Q: The target is a DUF4198 domain-containing protein from Aliarcobacter butzleri, possibly one domain of it: MGSYNKFAKAILDVGETKDENYSKVLGDTLEIIPMENPNKLVGNGQYLTVKILFKNEPLASSKVYGSYAGFSNNGDYAFVTTTNKDGLAKIKLSHSGYWILKTDYSEAASKELEDKVNEIFYVATLTFQAQ

The starting design is a 65-residue minibinder: DDDELEKIYKAFKPLLGDDDSIKKSLSIDKDGNQYIVNLRFIFPDKELAEVITHIVEGIAQKVLQ

Here is the predicted structure of the unmutated complex.
């Protein structure tokens, strides 16, 4: 038994922008924070750095899955990487176009449910368009 | 601009559906020409959560073109 918490974030730039809103922490329980504007990076192998936050704290050793439009029709991800001790992961943008990053996490339910152990599942995604 | 915000809102709003038993929200944070769209859901079913993920990606592609 569990609950499935989903947090889907999309960064949309309409025309030219110098705004840095992309890195705003929205306060979701699990959150992907791009450390630079992902819509300005080029899909020729440039890297996007993201930070993963769980309950507003960096989440180390967490897997980040990445995929781009046209890679697969069945939901497969193109690669996986892992956050370091500061909650940072580097994503190699191997293709231009639309990208999705995914990370997930789970924890045991609170001890007030003492007769059984339930898990709480969290999934966060980030969608953007590499040049 | 307010026209772009309305277009984005109308594109993402239907993902919320009308099932009041699912805790959900949509927020859009605008700064100049940059919009941060955020959808939050609590589902009882993993498969439903997976479906919403794919739909959000498709809508973002359509809006960003």
């Amino acid at each position: 038994m569990g609950s499935y918490n989903k947090f889907a974030k999309a960064i949309l730039d309409v025309g030219e922008t110098k705004d840095e809103n992309y890195s705003k922490v929205l306060g979701d329980t699990l959150e992907i924070i791009p450390m630079e504007n992902p819509n300005k990076l080029v899909g020729n192998g440039q890297y996007l750095t993201v930070k993963i936050l769980f309950k507003n704290e960096p989440l180390a050793s967490s897997k980040v899955y990445g995929s781009y439009a046209g890679f697969s029709n069945n939901g497969d991800y193109a690669f996986v990487t892992t956050t370091n001790k500061d909650g940072l992961a580097k994503i190699k943008l191997s293709h231009s176009g639309y990208w999705i990053l995914k990370t997930d996490y789970s924890e045991a339910a609170s001890k007030e449910l003492e007769d059984k152990v339930n898990e709480i599942f969290y999934v966060a995604t980030l969608t953007f368009q590499a040049q | 601009d307010d026209d772009e915000l309305e277009k984005i809102y109308k594109a993402f709003k239907p993902l919320l559906g009308d099932d009041d038993s699912i805790k959900k929200s949509l927020s859009i944070d605008k700064d100049g020409n940059q919009y941060i769209v955020n959808l939050r859901f609590i589902f009882p079913d993993k498969e439903l959560a997976e479906v919403i993920t794919h739909i959000v990606e498709g809508i973002a592609q359509k809006v960003l073109q």

How does it sit on the target?

A: All structures and binding outcomes here are computational estimates, and none has been measured. The binder's second strand pairs with a target strand, with binder Tyr35, Val37, Leu39, Phe41 and Phe43 making backbone hydrogen bonds to target Leu12, Ala10, Ala8, Lys6 and Tyr4, respectively. The binder's second helix lies alongside, over target Lys6, Ile100 and Tyr98. Each trial alters the current lead, the best binder so far, and its swaps carry forward only if they improve on it.

Q: What comes of Leu39 to His, Phe41 to Trp, Phe43 to Ala and Leu64 to Ala?

A: Leu39 pairs with target Ala8, both phenylalanines rest against target Lys6, and Leu64 against target Leu12 and Tyr98. The variant is expected to be a much weaker binder. Its backbone bonds survive, but the side-chain packing mostly disappears, suggesting that strand pairing alone is not enough.

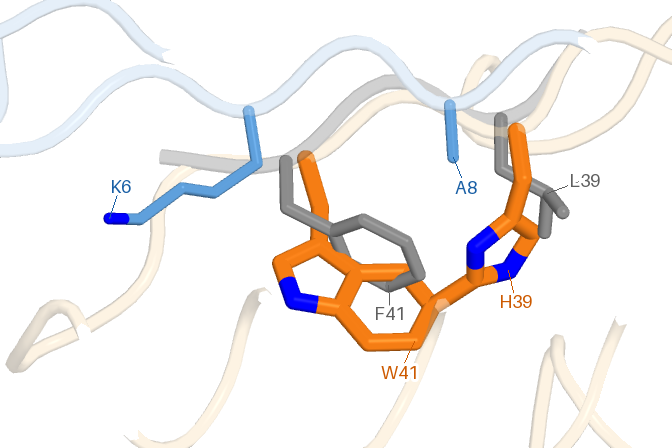
Binder Phe41 to Trp and Leu39 to His, with old side chains gray, new ones orange, and target Lys6 and Ala8 blue. Throughout, dashed lines are the polar contacts of just the one model drawn; a bond that most other predictions lack is treated as absent in the text.

Q: And Phe41 to Leu, Lys46 to Met, Ala49 to Asn and Glu50 to Arg?

A: Phe41 leans on target Lys6, which Ala49 grazes; Lys46 meets target Tyr4, and Glu50 has no regular partner. A weaker binder is expected. Leu41 keeps only its backbone bond, Met46 hardly reaches Tyr4, and Asn49 and Arg50 hold nothing. Thinner packing around Lys6 may contribute.

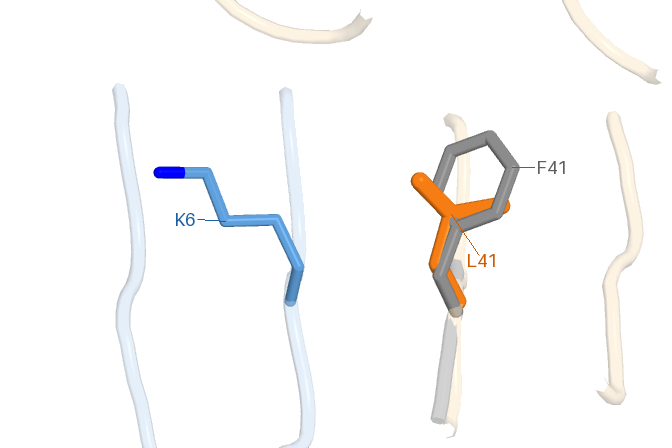
Binder Phe41 to Leu beside target Lys6.

Q: What about Gln34 to Ser with Pro44 to Phe?

A: Gln34 hydrogen-bonds to target Asp13 and the backbone of target Asn21 and Tyr22, while Pro44 brushes target Tyr4. This should be a much weaker binder, and it has no reliable modelled placement. Serine is probably too short for that network, though Phe44 may also matter.

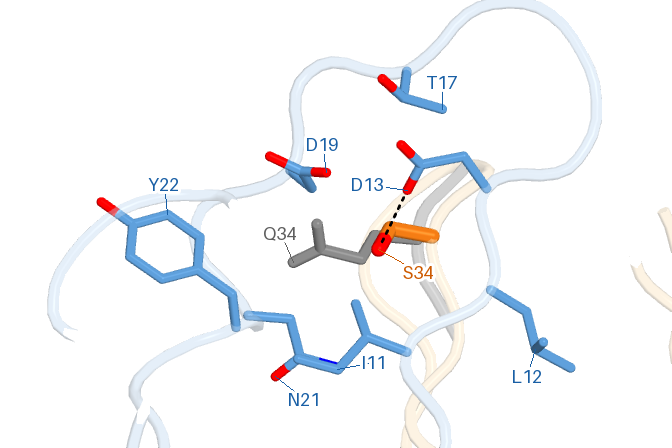
Binder Gln34 to Ser near target Ile11, Asp13, Asn21 and Tyr22.

Q: How does Tyr35 to Leu fare alone?

A: Tyr35 pairs with target Leu12 and covers target Val14. The swap is expected to give a much weaker binder, whose position on the target is uncertain. Leucine is hydrophobic too, so the broad, flat ring seems to be what is missed.

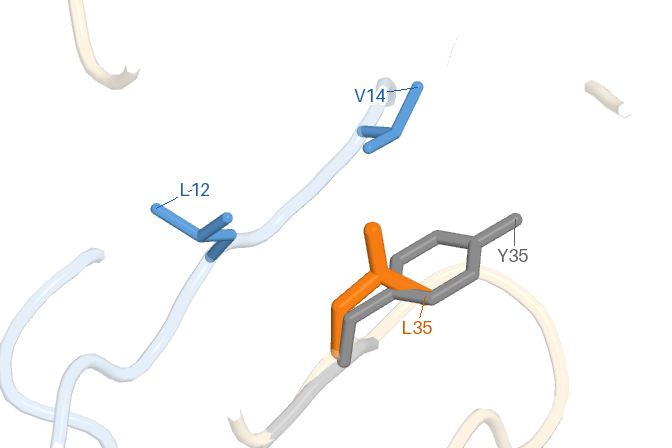
Binder Tyr35 to Leu beside target Leu12 and Val14.

Q: And Ile36 to Ala?

A: Ile36 nestles against target Lys9, Ile11 and Asn21. With alanine, the design is expected to be a weaker binder. The methyl group only skims nearby target residues, probably leaving space that isoleucine fills.

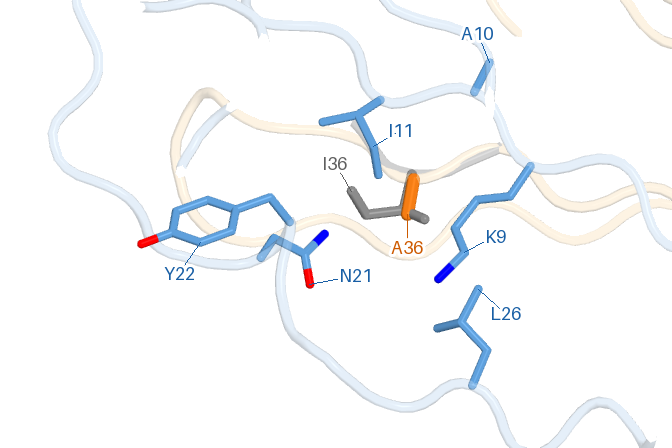
Binder Ile36 to Ala among target Lys9, Ile11, Asn21 and Leu26.

Q: What happens with Phe12 to Met and Leu64 to Glu?

A: Phe12 just reaches target Leu12, and Leu64 sits against that residue and target Tyr98. The expectation is a much weaker binder, with no dependable structure of the complex. A charge beside this hydrophobic patch could be costly, but the two swaps cannot be separated.

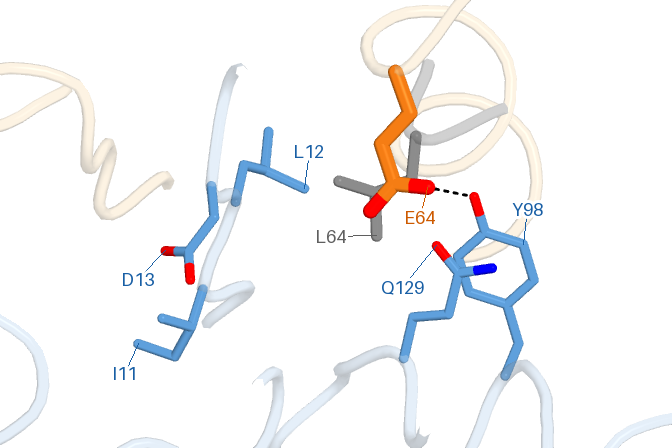
Binder Leu64 to Glu near target Leu12 and Tyr98.

Q: What does Ala49 to Ser do?

A: Ala49, on the second helix, makes only glancing contact with target Lys6. The variant is expected to be a stronger binder and becomes the current lead. Ser49 meets target Tyr4, while binder Leu64 gains contact with target Thr127 and a backbone hydrogen bond to target Tyr98. The helix may be settling more snugly.

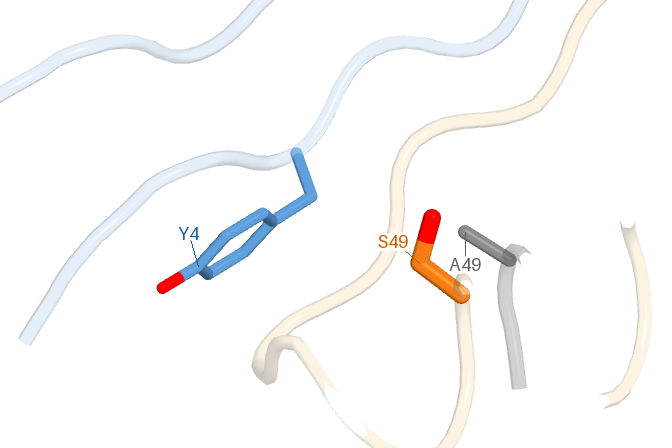
Binder Ala49 to Ser beside target Tyr4.

Q: And Asp31 to Lys?

A: Asp31, on the first strand, touches target Asn21 and lies near the similarly charged target Asp19. Predicted binding is about the same, so the swap is left out. Lys31 still touches Asn21, and the repulsion it removes apparently costs little.

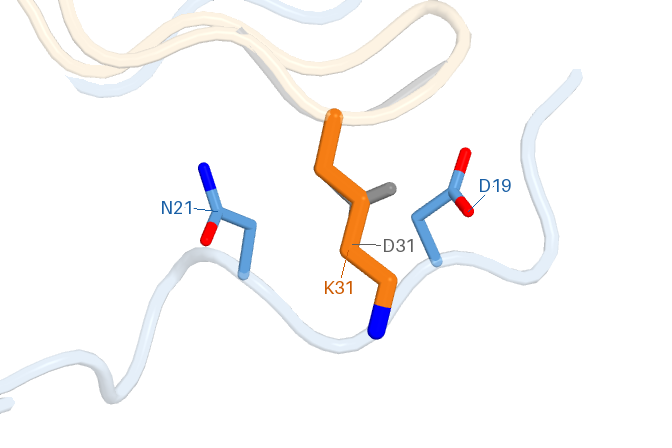
Binder Asp31 to Lys near target Asp19 and Asn21.

Q: How about Val37 to His with Ile42 to Tyr?

A: Val37 pairs with target Ala10 and presses on target Leu12; Ile42 skims target Ser3, Tyr4 and Asn5. A much weaker binder is expected, and no trustworthy placement emerges. A larger, polar histidine may fit poorly against Leu12, although either swap could be responsible.

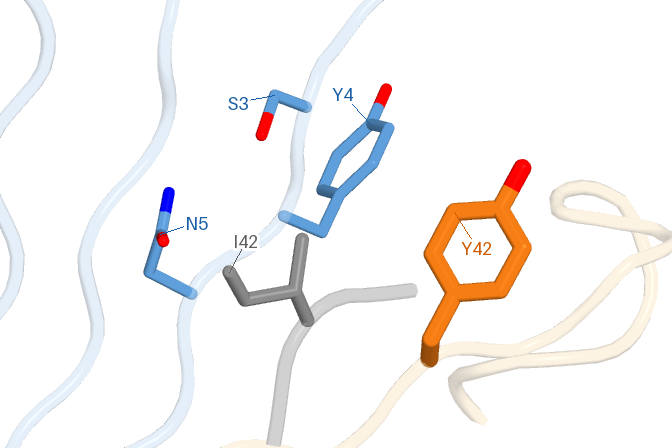
Binder Ile42 to Tyr, laid onto the earlier design's pose, near target Ser3, Tyr4 and Asn5.

Q: What follows from Leu39 to Ile, Arg40 to Lys, Phe41 to Leu and Glu57 to Ala?

A: Leu39 pairs with target Ala8, Arg40 contacts target Phe7 and forms a salt bridge with target Asp28, Phe41 covers target Lys6, and Glu57 reaches target Tyr77 and Ile100. This is expected to be a weaker binder. Strand pairing persists, but Lys40 misses the salt bridge despite its charge, Leu41 loses the packing and Ala57 has no partner. Any of these losses could contribute.

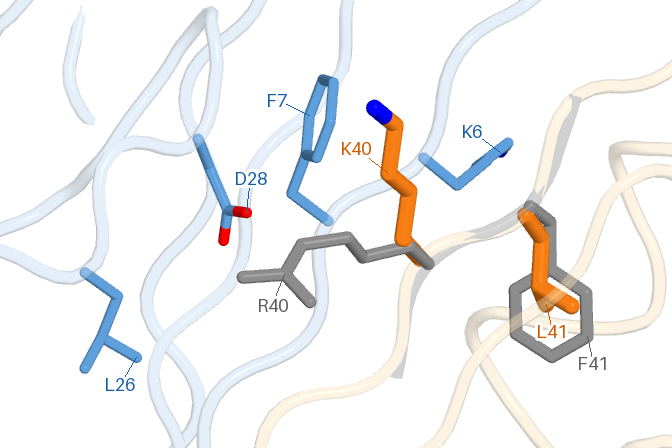
Binder Arg40 to Lys and Phe41 to Leu near target Lys6, Phe7 and Asp28.

Q: And Tyr35 to Ile?

A: In the current lead, Tyr35 still pairs with target Leu12 and lies over target Val14. Isoleucine should make a much weaker binder. It keeps both contacts, though binder Phe12 parts from target Ala10 and Leu12, and binder Ile36 from target Tyr22. Taken with the leucine result, this suggests that the ring helps organize the surrounding interface.

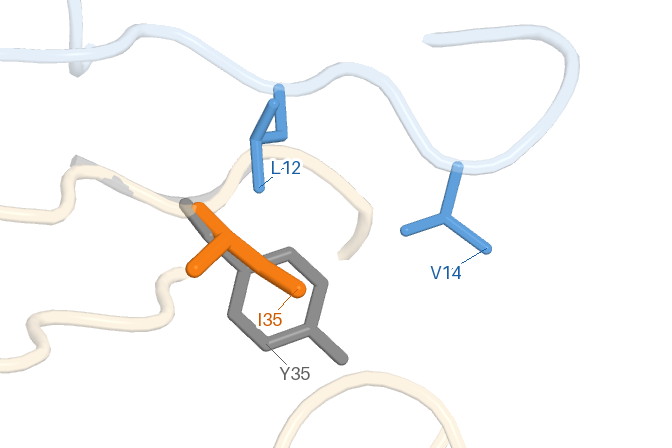
Binder Tyr35 to Ile beside target Leu12 and Val14.

Q: What about Glu4 to Asp, Asn38 to Lys, Arg40 to Asp and Leu64 to Ser?

A: Glu4 touches target Val14, Asn38 and Arg40 both engage target Asp28, and Leu64 lies against target Leu12, Tyr98, Thr127 and Phe128. The result is expected to be a much weaker binder. Asp4 keeps its contact and Lys38 takes over the salt bridge, but Asp40 puts like charge beside Asp28, and Ser64 only hydrogen-bonds to Tyr98. Repulsion and lost packing plausibly outweigh the new bridge.

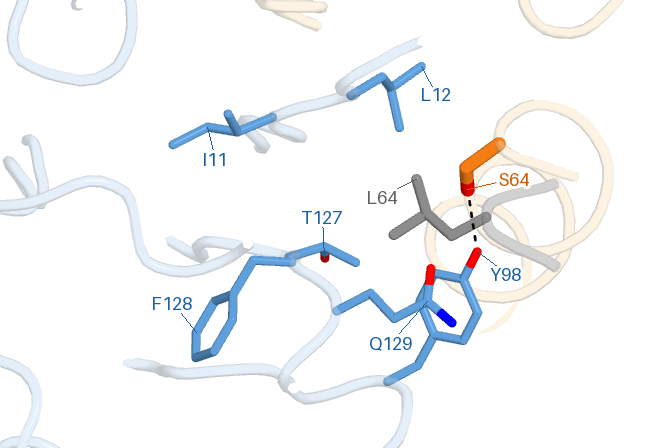
Binder Leu64 to Ser near target Leu12, Tyr98, Thr127 and Phe128.

Q: How do Glu4 to Gln and Thr53 to Asp fare?

A: Glu4, on the first helix, rests on target Val14, and Thr53, on the second, now scarcely reaches target Lys6. A stronger binder is expected, and both swaps join the current lead. Gln4 keeps its contact, Asp53 forms a salt bridge with Lys6 and touches target Thr125, and binder Glu50 bridges to target Lys102. Matching these lysines with acids is a likely benefit, though neither swap is tested alone.

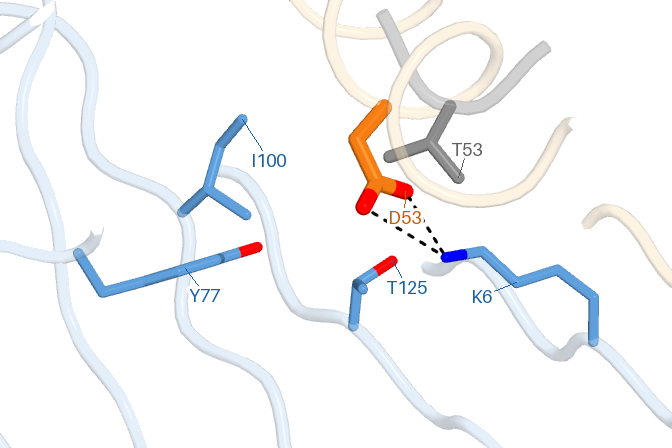
Binder Thr53 to Asp, with the old binder laid onto the new pose, near target Lys6, Tyr77, Ile100 and Thr125.

Q: And Asp31 to Lys, Glu50 to Asp, His54 to Pro and Glu57 to Leu?

A: Asp31 touches target Asp19 and Asn21, Glu50 bridges to target Lys102, His54 has no lasting contact, and Glu57 lies on target Tyr98 and Ile100. This variant is expected to be a stronger binder, so all four swaps carry forward. Lys31 keeps Asn21, Asp50 keeps the bridge, and Leu57 spreads across target Ala69, Tyr98, Trp99 and Ile100. Leucine plausibly suits that hydrophobic surface, but the trial does not isolate it. Pro54 stays clear of the target, and the contacts do not explain its role.

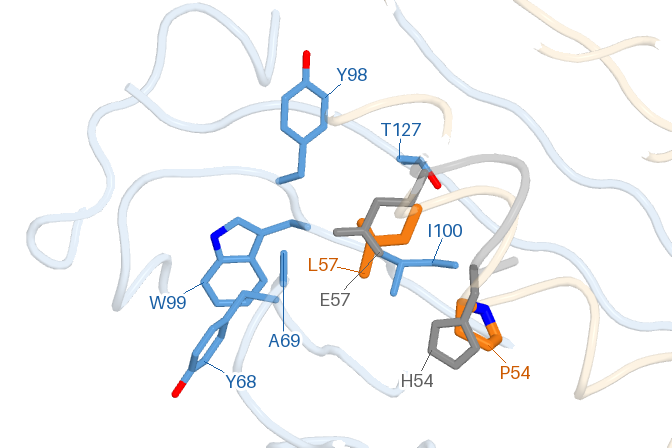
Binder Glu57 to Leu and His54 to Pro, with target Ala69, Tyr98, Trp99 and Ile100.

Q: What comes of Ile52 to Asn with Ala60 to Leu?

A: On the second helix, Ile52 leans on target Lys6 and Ala60 on target Tyr98. The pair is expected to yield a much weaker binder. Leu60 adds contacts with target Leu12, Thr127 and Phe128, but Asn52 hardly reaches Lys6, binder Phe43 leaves it, and binder Lys46 leaves target Tyr4. Added bulk may shift the helix, or asparagine may undermine its packing.

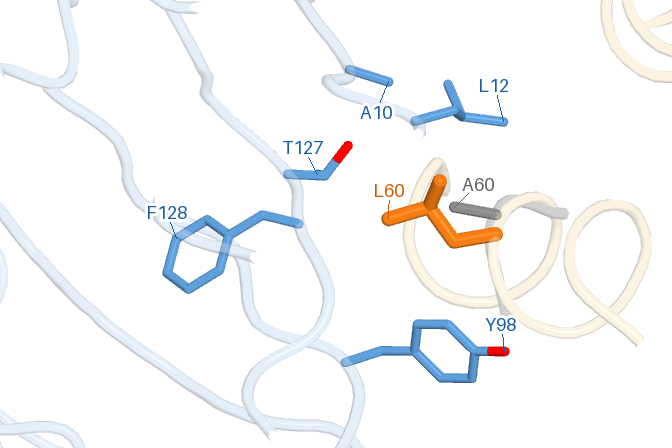
Binder Ala60 to Leu among target Leu12, Tyr98, Thr127 and Phe128.

Q: What about Lys31 to Leu, Tyr35 to Phe, Leu39 to Glu and Arg40 to Leu?

A: These strand residues contact target Asn21, Val14, Ala8 and Asp28, respectively. The prediction is a much weaker binder, with no clear placement. Leu40 cannot form a salt bridge and Glu39 puts charge in a hydrophobic position, but the cause remains uncertain.

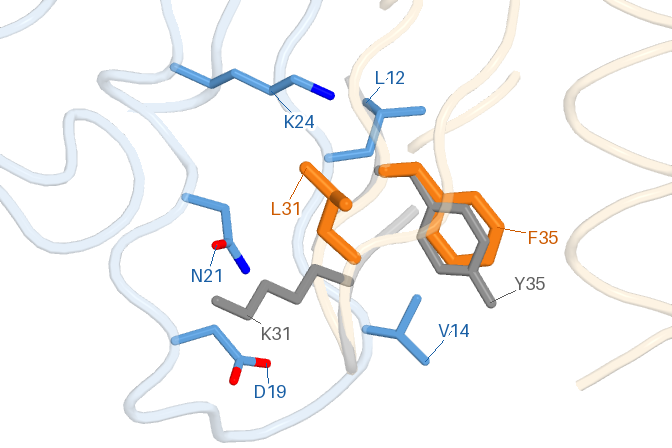
Binder Tyr35 to Phe and Lys31 to Leu near target Leu12, Val14, Asp19 and Asn21.

Q: And Tyr35 to Phe with Asp50 to Met?

A: Tyr35 engages target Leu12 and Val14, and Asp50 bridges to target Lys102. This one is expected to be a weaker binder. Phe35 preserves both contacts, whereas Met50 finds no partner. The lost salt bridge is a plausible cause, though the missing tyrosine hydroxyl may count too.

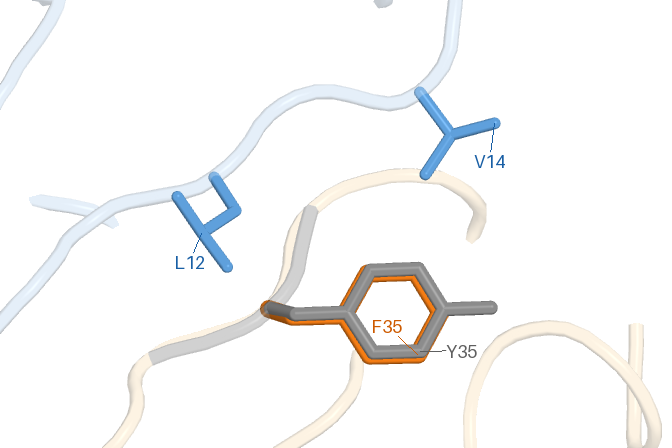
Binder Tyr35 to Phe beside target Leu12 and Val14.

Q: How about Ala60 to Val and Gln61 to Met?

A: Both old residues touch target Tyr98. Expected binding is essentially unchanged, and the current lead stays. Val60 adds target Leu12 and Thr127, and Met61 adds target Ala69, but binder Asp29 and Asn33 each lose a hydrogen bond to the target. The gains and losses may cancel.

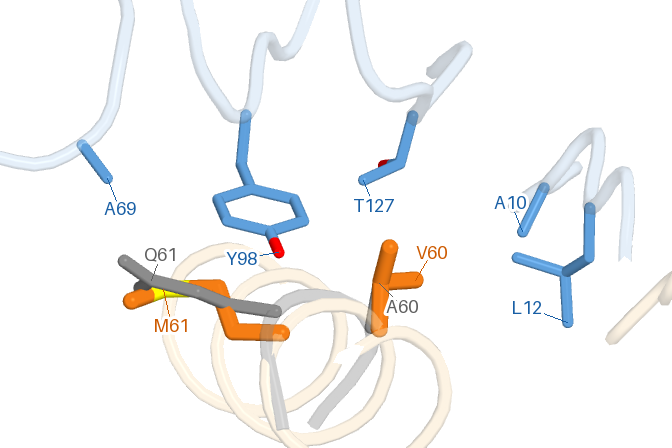
Binder Ala60 to Val and Gln61 to Met near target Leu12, Ala69, Tyr98 and Thr127.

Q: Which design comes out best overall?

A: It is the current lead: DDDQLEKIYKAFKPLLGDDDSIKKSLSIDKKGNQYIVNLRFIFPDKELSDVIDPIVLGIAQKVLQ

It carries Glu4 to Gln, Asp31 to Lys, Ala49 to Ser, Glu50 to Asp, Thr53 to Asp, His54 to Pro and Glu57 to Leu. It is expected to be a much stronger binder than the start, and its interface is modelled with confidence.

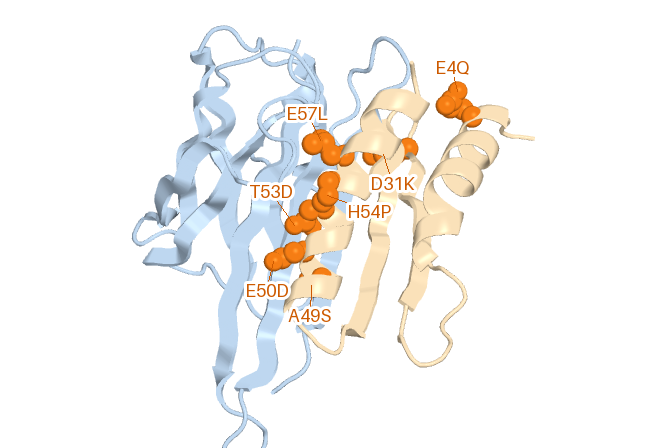
The whole final complex, with the target pale blue, the binder pale orange, and side chains that differ from the start as orange spheres.

Q: What does this target want from a binder?

A: The predictions favor a paired strand that keeps its side-chain contacts: Gln34 for hydrogen bonds, an aromatic ring at 35, preferably tyrosine, the bulk of Ile36, Arg40 opposite target Asp28, and Phe41 and Phe43 over target Lys6. On the second helix, they favor serine at 49, acids at 50 and 53 facing target Lys102 and Lys6, and leucine at 57 against target Tyr98 and Ile100. Of these, only positions 35, 36 and 49 rest on single swaps; the others are inferred from combinations.

They disfavor leucine or isoleucine at binder position 35 and alanine at 36. Less certainly, they also disfavor an acid beside target Asp28, small or charged replacements for binder Leu64, and extra helix contacts that come at the expense of packing around target Lys6.